Engineer: The surface this antibody Fv covers is a patch of strands and loops on a fimbrial biogenesis chaperone from Enterobacterales.

The target is: MFAPSLSDDLPVNHAKELSWSKNGNQIIVKNPSAFYINFMFIKVNGQSIVMKDKNFVAPFSSASYSLPAGGGGKVEWKIINDMGGQSDLYQSSL

The starting design is: VH: EVQLAESGGGLVQPGGSLRLSCAASGFTFSNYAMHWVRQVTGNGLEWVSTIYPDGSTSYSDSVKGRFTVSRENAKNALFLQINGLRAGDTAVYYCARGLGEEVPIMALWGRGTLVTVSS VL: DIQMTQSPSSLSASLGDRVTITCRASQTILLFLNWYQQKPGKAPKLLIYGARLLEIGVPSRFSGSGSGTDFTLTISSLQPEDFATYYCQQFDPFTPYTFGQGTRLEIK

Backbone model:
Amino acid sequence: MFAPSLSDDLPVNHAKELSWSKNGNQIIVKNPSAFYINFMFIKVNGQSIVMKDKNFVAPFSSASYSLPAGGGGKVEWKIINDMGGQSDLYQSSL
Amino acid sequence: EVQLAESGGGLVQPGGSLRLSCAASGFTFSNYAMHWVRQVTGNGLEWVSTIYPDGSTSYSDSVKGRFTVSRENAKNALFLQINGLRAGDTAVYYCARGLGEEVPIMALWGRGTLVTVSS
Amino acid sequence: DIQMTQSPSSLSASLGDRVTITCRASQTILLFLNWYQQKPGKAPKLLIYGARLLEIGVPSRFSGSGSGTDFTLTISSLQPEDFATYYCQQFDPFTPYTFGQGTRLEIK
Repeated sequence: MFAPSLSDDLPVNHAKELSWSKNGNQIIVKNPSAFYINFMFIKVNGQSIVMKDKNFVAPFSSASYSLPAGGGGKVEWKIINDMGGQSDLYQSSL
Repeated sequence: EVQLAESGGGLVQPGGSLRLSCAASGFTFSNYAMHWVRQVTGNGLEWVSTIYPDGSTSYSDSVKGRFTVSRENAKNALFLQINGLRAGDTAVYYCARGLGEEVPIMALWGRGTLVTVSS
Repeated sequence: DIQMTQSPSSLSASLGDRVTITCRASQTILLFLNWYQQKPGKAPKLLIYGARLLEIGVPSRFSGSGSGTDFTLTISSLQPEDFATYYCQQFDPFTPYTFGQGTRLEIK
């Protein structure tokens, strides 16, 4: 594991670029950035998503999670920033 | 040192079959998504198939049901079984490796192998 | 399927010219777009990935821009080795990957 370089670009700068959608009983996140995005939490209509072993989405990739009862609506998330803290709150419609 | 080499192309009659191979070296083959892309003479590039490290596969609609992608990680080999061949399948077939182990961007390409389906 | 339409299909340019090639997706692909260069008898070579990121070893005169449905490849000062065919390619995780039809760049 390496400390980040003195780059001007960080995962937190791309957290709002995540794209969310519903597919059946799953919520899907697409990460169009070059960074691993590590989630502090994901909520759908205020209810936390169970992430088990996969609390991240890889660069240029997607991840899926079981959608809570009650279906889609609003998704909210925070990521773990490079300093080990949490980001601002981000939100999107499903 | 990192290399991909396709083989198994040739001349085949309509309805025939071929098995294309892609030999990989210089990297941990089992960790990468691998791709097949073809180039039809006079036309551009067409993605054919992808096989991921977990063994899951995807195919273009033009080849579903006729083509099967597979891998033998112990042999560092990628394969494409191509059945029910038609004139429209005539192309140079390339294998390609992802840019990174979890990054399915086709960055490393072989030189290709030509498949010709006689009319 | 997501259709990728390149413009122009071909163009002629002189050494030192600034060249722009565009690519349009039939629906949003966010930044899931790559640019490839191909010379006759050779495999495609990755130039730009994720719409904007330069592959290692690619000269800095190449750049990519755009997001959503409209994307641009720019060569800031054309060199002799840049005469080739250029392809865009979308790689949205949930659709079959598709290429643009190509843009042939020829010496004027």

How should I read the results?

Analyst: Every structure and binding outcome here is computed, and none is measured. Binder residues carry HC or LC, for heavy or light chain, and are numbered sequentially along each chain. Residues without a chain label are the target's. Each candidate is compared with the parent, the best design so far.

Engineer: Take LC F32->P, LC L53->V and LC F94->L. LC F32 lies against K30, N31, P32 and F60, LC L53 grazes A34 and F60, and LC F94 meets I28 and S62.

Analyst: That is a large predicted loss, with no reliable placement on the target. Proline probably cannot fill the space of the LC F32 ring, though the mutations aren't tested separately.

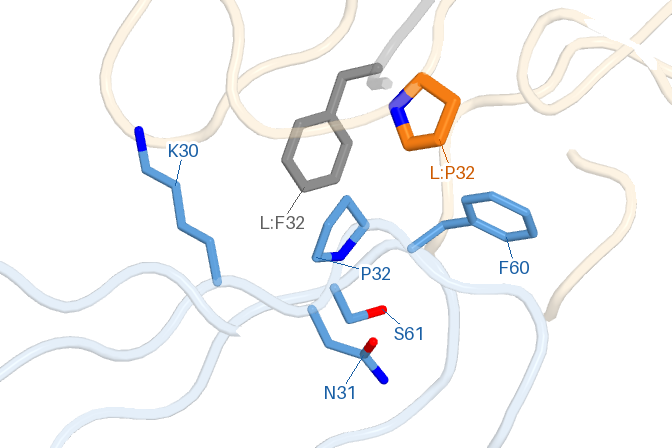
LC F32->P overlaid on the parent's pose near K30, P32 and F60, with the old side chain gray, the new one orange and target residues blue. Dashes in these pictures mark polar contacts in a single prediction; the description keeps to bonds found in a majority of the models.

Engineer: What about LC F91->T with LC D92->W? The phenylalanine rests on F60, and the aspartate forms a salt bridge with K30.

Analyst: Predicted binding is much weaker, and the pose is uncertain. Removing both an aromatic contact and a charge pair could explain it.

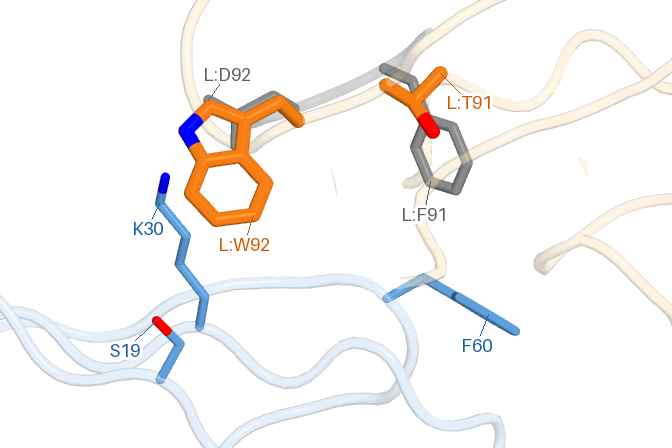
LC D92->W and LC F91->T overlaid on the parent's pose near S19, K30 and F60.

Engineer: And LC L31->W, LC F32->M and LC F91->Y? LC L31 touches P32, LC F32 spans K30 through P32 plus F60, and LC F91 meets F60.

Analyst: This is a far poorer predicted binder, with no dependable pose. The replacements are still largely hydrophobic, so shape may matter here as well as greasiness.

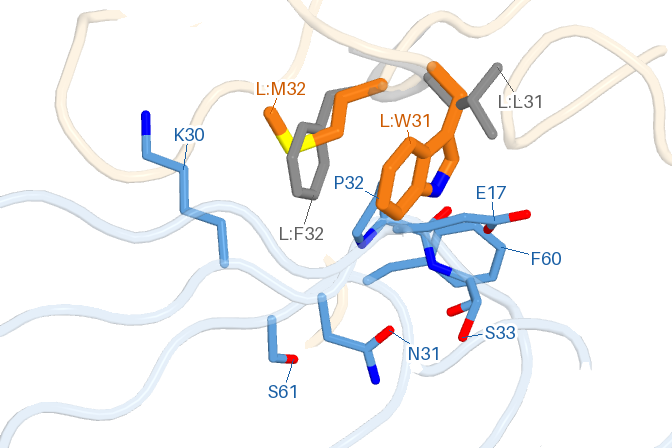
LC F32->M and LC L31->W overlaid on the parent's pose near K30, P32 and F60.

Engineer: Suppose we pair LC I29->V, which has no steady target contact, with LC F94->L, at the ring touching I28 and S62.

Analyst: Predicted affinity rises, and this becomes the parent. LC L94 keeps I28 and trades S62 for K30, while LC V29 stays off the target. Leucine may fit better between I28 and the lysine's hydrocarbon stem, but either mutation could contribute.

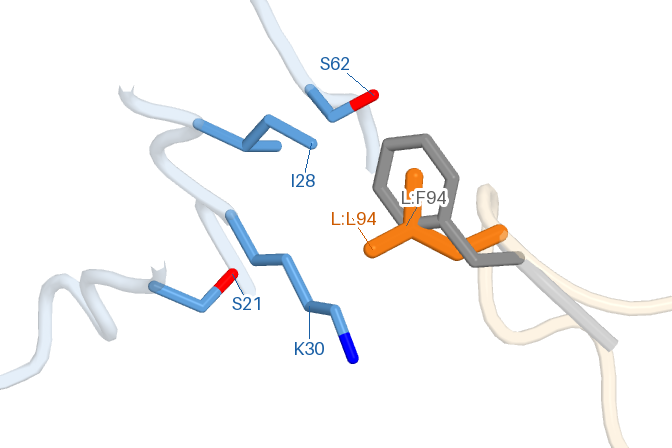
LC F94->L beside I28, K30 and S62.

Engineer: How about LC Y49->F and LC L94->Y? Framework residue LC Y49 now lies on F2 and F60, and LC L94 on I28 and K30.

Analyst: They are predicted to impair binding sharply. LC F49 keeps its partners, and LC Y94 even adds a hydrogen bond to S62, but LC P93 loses K30. The larger ring may displace its neighbor, although the missing hydroxyl at LC 49 could also matter.

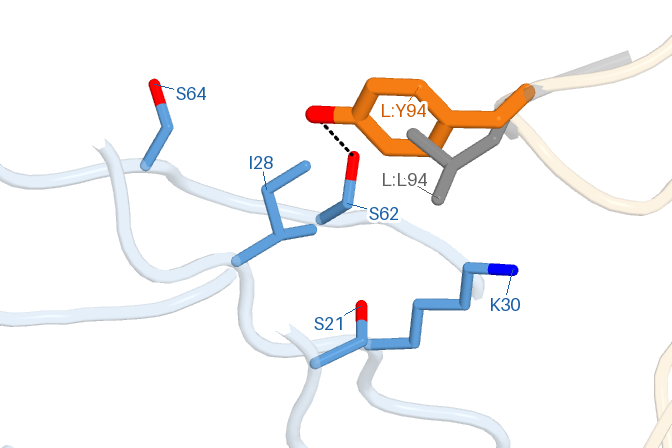
LC L94->Y beside I28, K30 and S62.

Engineer: Consider HC L99->W, LC L31->V and LC Y49->T. The original residues touch F2, P32, and both F2 and F60, respectively.

Analyst: Predicted affinity falls steeply. HC W99 adds F60 and LC V31 keeps P32, but LC T49 has no steady contact and HC V103 loses F2. Tryptophan apparently cannot make up for the disrupted packing around the target's phenylalanines.

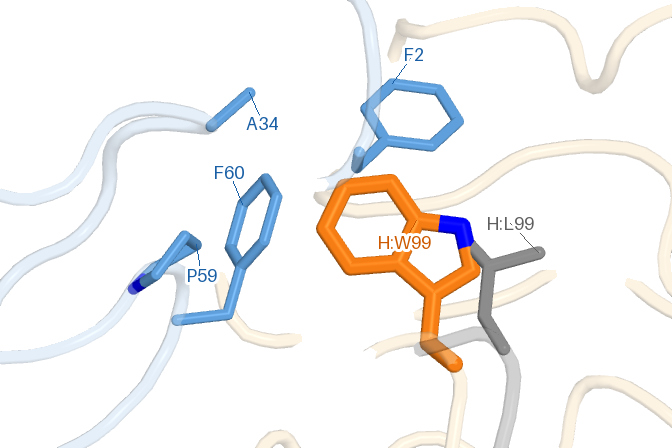
HC L99->W beside F2, P59 and F60.

Engineer: What happens with LC F91->I, at the F60 contact, and LC P93->Q, where proline nestles against K30 and S62?

Analyst: Predicted binding is far weaker, with no trustworthy pose. Isoleucine lacks a flat aromatic face, and glutamine gives up proline's backbone constraint. Either could unsettle LC CDR3.

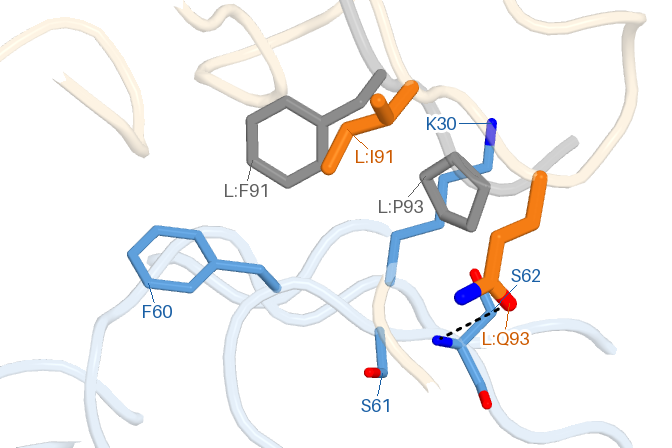
LC P93->Q and LC F91->I near K30, F60 and S62.

Engineer: Now HC S56->T, HC V103->I and LC L31->K. The serine has no steady contact, the valine touches F2, and the leucine touches P32.

Analyst: This is a better predicted binder, and all three carry forward. HC I103 reaches P59 as well as F2, LC K31 brushes E17 and P32, and LC L30 gains P32. HC T56 stays off the target. Extra hydrophobic reach and a positive charge near E17 are plausible benefits, though neither is isolated.

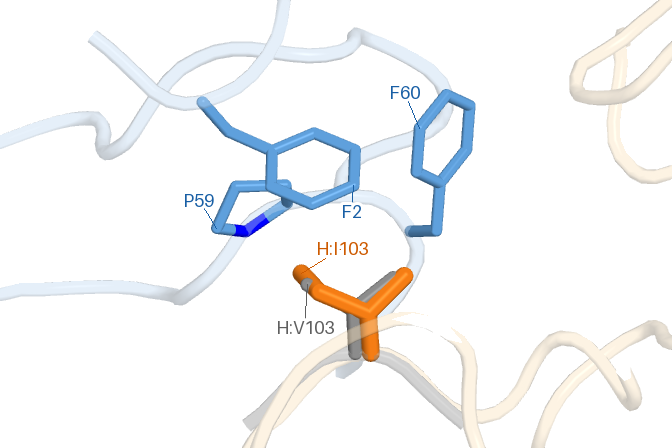
HC V103->I beside F2, P59 and F60.

Engineer: And HC P53->N with HC D54->E, two HC CDR2 positions without steady target contacts?

Analyst: Predicted binding is about the same, so the parent stays. Neither new side chain engages the target, which probably explains the tolerance.

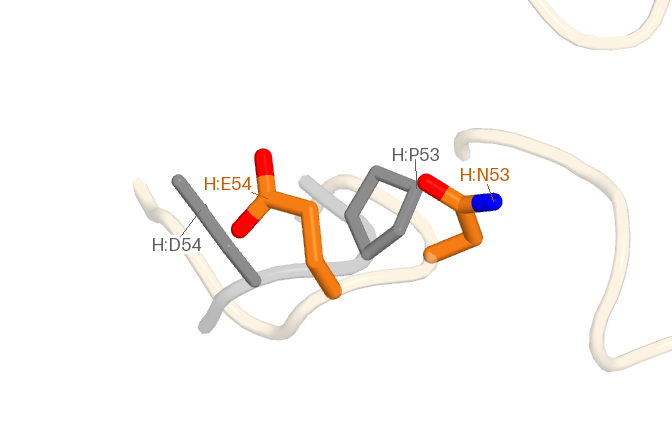
HC P53->N and HC D54->E, with no target residue close enough to draw.

Engineer: Take LC D92->S, LC P93->Q and LC L94->V. The aspartate pairs with K30, the proline meets K30 and S62, and the leucine meets I28 and K30.

Analyst: The predicted loss is large, and no convincing pose emerges. All three original residues touch K30, so the loop likely loses its charge pairing and its fit around that lysine together.

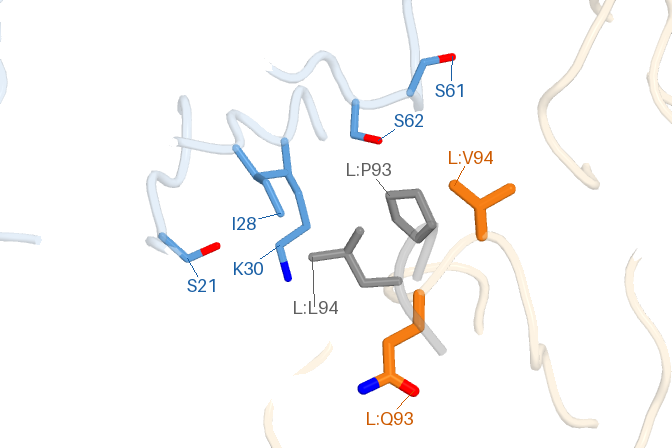
LC L94->V and LC P93->Q overlaid on the parent's pose near I28, K30 and S62.

Engineer: What of HC I103->P and LC F91->W? The isoleucine covers F2 and P59, and the phenylalanine sits on F60.

Analyst: Predicted affinity drops greatly, leaving the placement uncertain. Proline may distort HC CDR3, or tryptophan may be too bulky beside F60.

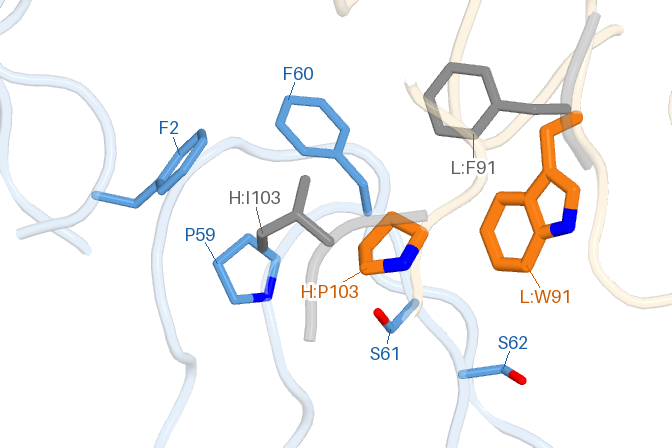
HC I103->P and LC F91->W overlaid on the parent's pose near F2, P59 and F60.

Engineer: Consider HC E102->L, HC I105->Q and LC D92->E. HC E102 hydrogen-bonds to Y36, touches A58 and makes a backbone hydrogen bond with S61. HC I105 rests on F60, and LC D92 pairs with K30.

Analyst: The result is a much poorer predicted binder. HC L102 keeps its neighbors but loses the hydrogen bond to Y36, and HC Q105 sets a polar group against F60. LC E92 retains the salt bridge and LC P93 gains a backbone hydrogen bond to K30, yet LC L94 loses K30 and LC L30 loses P32. The longer acid may shift the surrounding packing, but the cause can't be singled out.

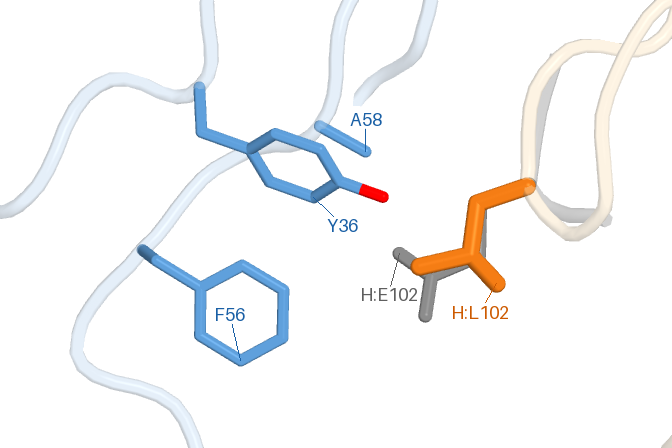
HC E102->L beside Y36, F56 and A58.

Engineer: How do LC L30->I and LC Y49->G fare? The leucine touches S19, K30 and P32, and the tyrosine touches F2 and F60.

Analyst: They are predicted to impair binding. LC I30 keeps only P32, and LC G49 just skims F2. HC I105 and LC L53 pick up F2, and LC L54 makes a backbone hydrogen bond with A3, which may partly offset the lost packing.

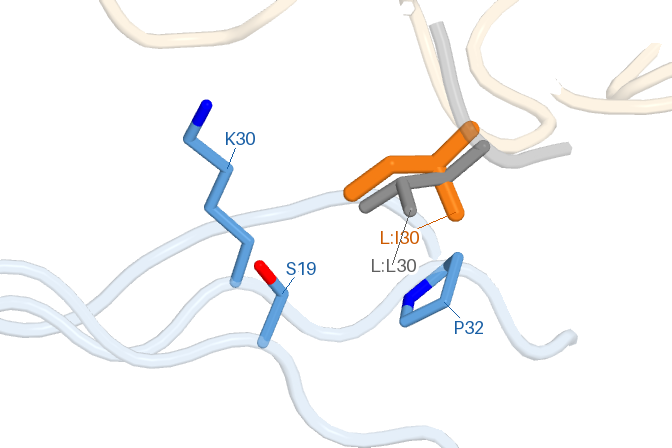
LC L30->I beside S19, K30 and P32.

Engineer: And HC M106->A, LC R52->S and LC Y97->K? The arginine lightly touches L6, D9 and H14, and the others have no steady contact.

Analyst: That is a predicted gain, giving a new parent with all three. None of the new residues steadily touches the target, and HC E102 loses its backbone hydrogen bond with S61. The contacts don't explain this result.

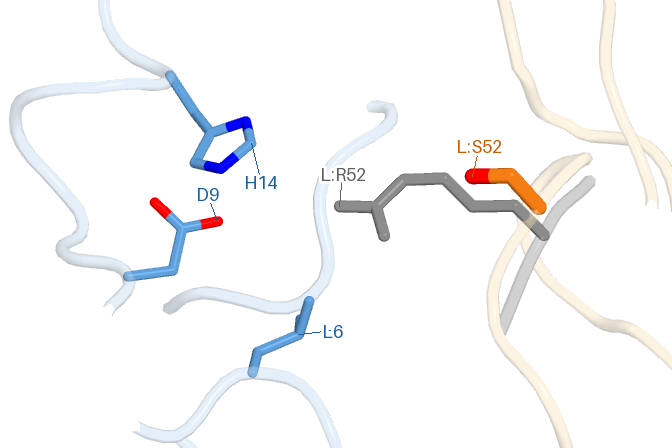
LC R52->S near L6, D9 and H14.

Engineer: Suppose we make HC I103->N, HC A106->M and LC P93->V. The isoleucine lies on F2 and P59, the alanine is off the target, and the proline now meets K30, S61 and S62.

Analyst: Predicted binding weakens greatly. HC N103 leaves both partners and only grazes F60, LC V93 loses S62, and the restored HC M106 makes no steady contact. Asparagine seems ill suited to that nonpolar patch, though the other mutations may share the cost.

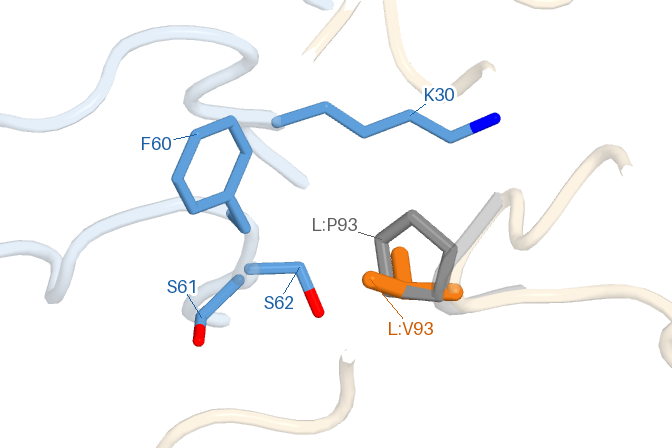
LC P93->V beside K30, S61 and S62.

Engineer: What about HC Y52->S, HC D54->E and LC E55->Q, none of which has a steady target contact?

Analyst: Predicted affinity is essentially unchanged, and the parent stays. The replacements also remain off the target, so they probably leave the interface undisturbed.

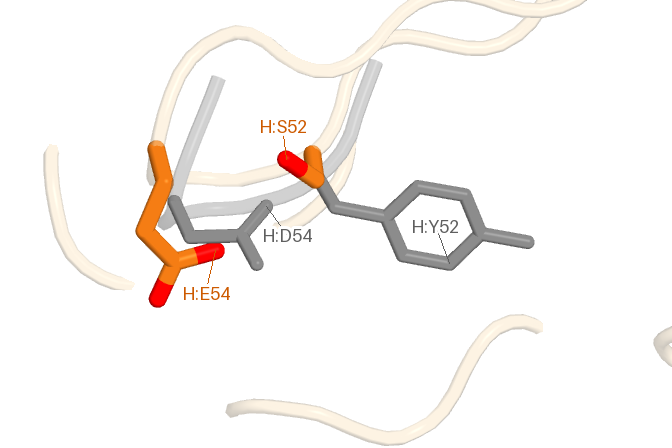
HC Y52->S and HC D54->E, with no target residue close enough to draw.

Engineer: Take HC L99->A, LC F32->Y and LC D92->Y. These sit at the F2 contact, the stretch from K30 to P32 with F60, and the K30 salt bridge, respectively.

Analyst: They bring a large predicted loss and no reliable pose. Alanine has less reach and tyrosine cannot supply aspartate's charge, so the added hydroxyl at LC 32 need not be the cause.

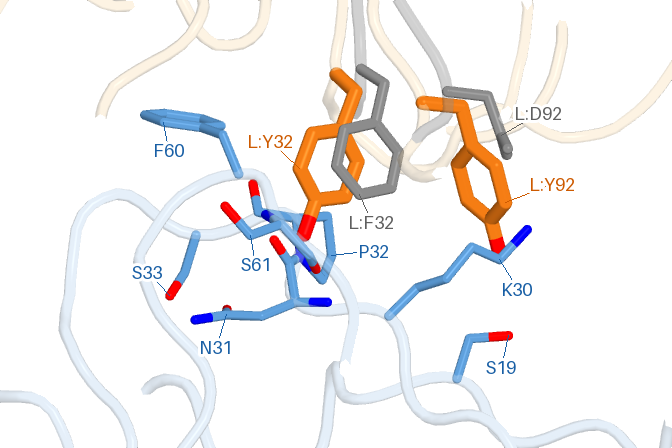
LC F32->Y and LC D92->Y overlaid on the parent's pose near K30, P32 and F60.

Engineer: And HC L99->I, LC F32->M and LC L53->P? HC L99 touches F2, LC F32 covers K30, N31, P32 and F60, and LC L53 now rests on L6.

Analyst: Predicted affinity falls a long way. HC I99 keeps F2, but LC M32 loses K30 and N31, and LC P53 leaves L6. Methionine seems unable to match the ring's breadth, and proline may also disturb LC CDR2.

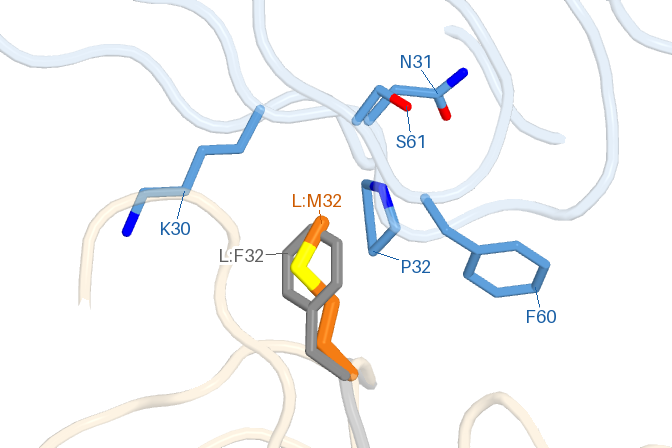
LC F32->M beside K30, N31, P32 and F60.

Engineer: Which design comes out best overall?

Analyst: The one carrying HC S56->T, HC V103->I, HC M106->A, LC I29->V, LC L31->K, LC R52->S, LC F94->L and LC Y97->K. It is a far better predicted binder than the start, with a confidently modelled interface.

Its sequence is: VH: EVQLAESGGGLVQPGGSLRLSCAASGFTFSNYAMHWVRQVTGNGLEWVSTIYPDGTTSYSDSVKGRFTVSRENAKNALFLQINGLRAGDTAVYYCARGLGEEIPIAALWGRGTLVTVSS VL: DIQMTQSPSSLSASLGDRVTITCRASQTVLKFLNWYQQKPGKAPKLLIYGASLLEIGVPSRFSGSGSGTDFTLTISSLQPEDFATYYCQQFDPLTPKTFGQGTRLEIK

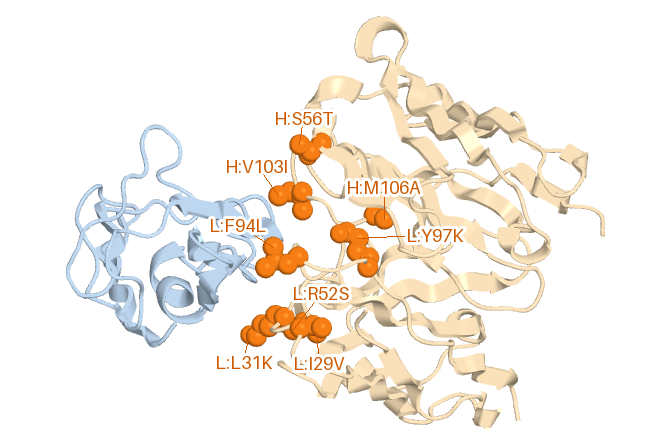
The final complex, with the target pale blue, the binder pale orange and side chains that differ from the start as orange spheres.

Engineer: So what does this target want from a binder?

Analyst: The predictions favor hydrophobic cover for F60 and F2. Aromatic rings at LC F32, LC Y49 and LC F91 gather around F60 with HC I105, while HC L99 and HC I103 join LC Y49 on F2. LC F32 also spans K30 through P32, HC I103 reaches P59, and LC L53 covers L6.

At K30 they favor a short acid, LC D92, flanked by nonpolar LC L30, LC P93 and LC L94, with the last also covering I28.

They disfavor replacing those rings, removing the acid, enlarging LC 94 to tyrosine, or putting polar side chains at HC 103 and HC 105. The tested HC CDR2 positions look tolerant. Because every candidate combines mutations, these preferences are inferred from patterns, and none is established for a single residue.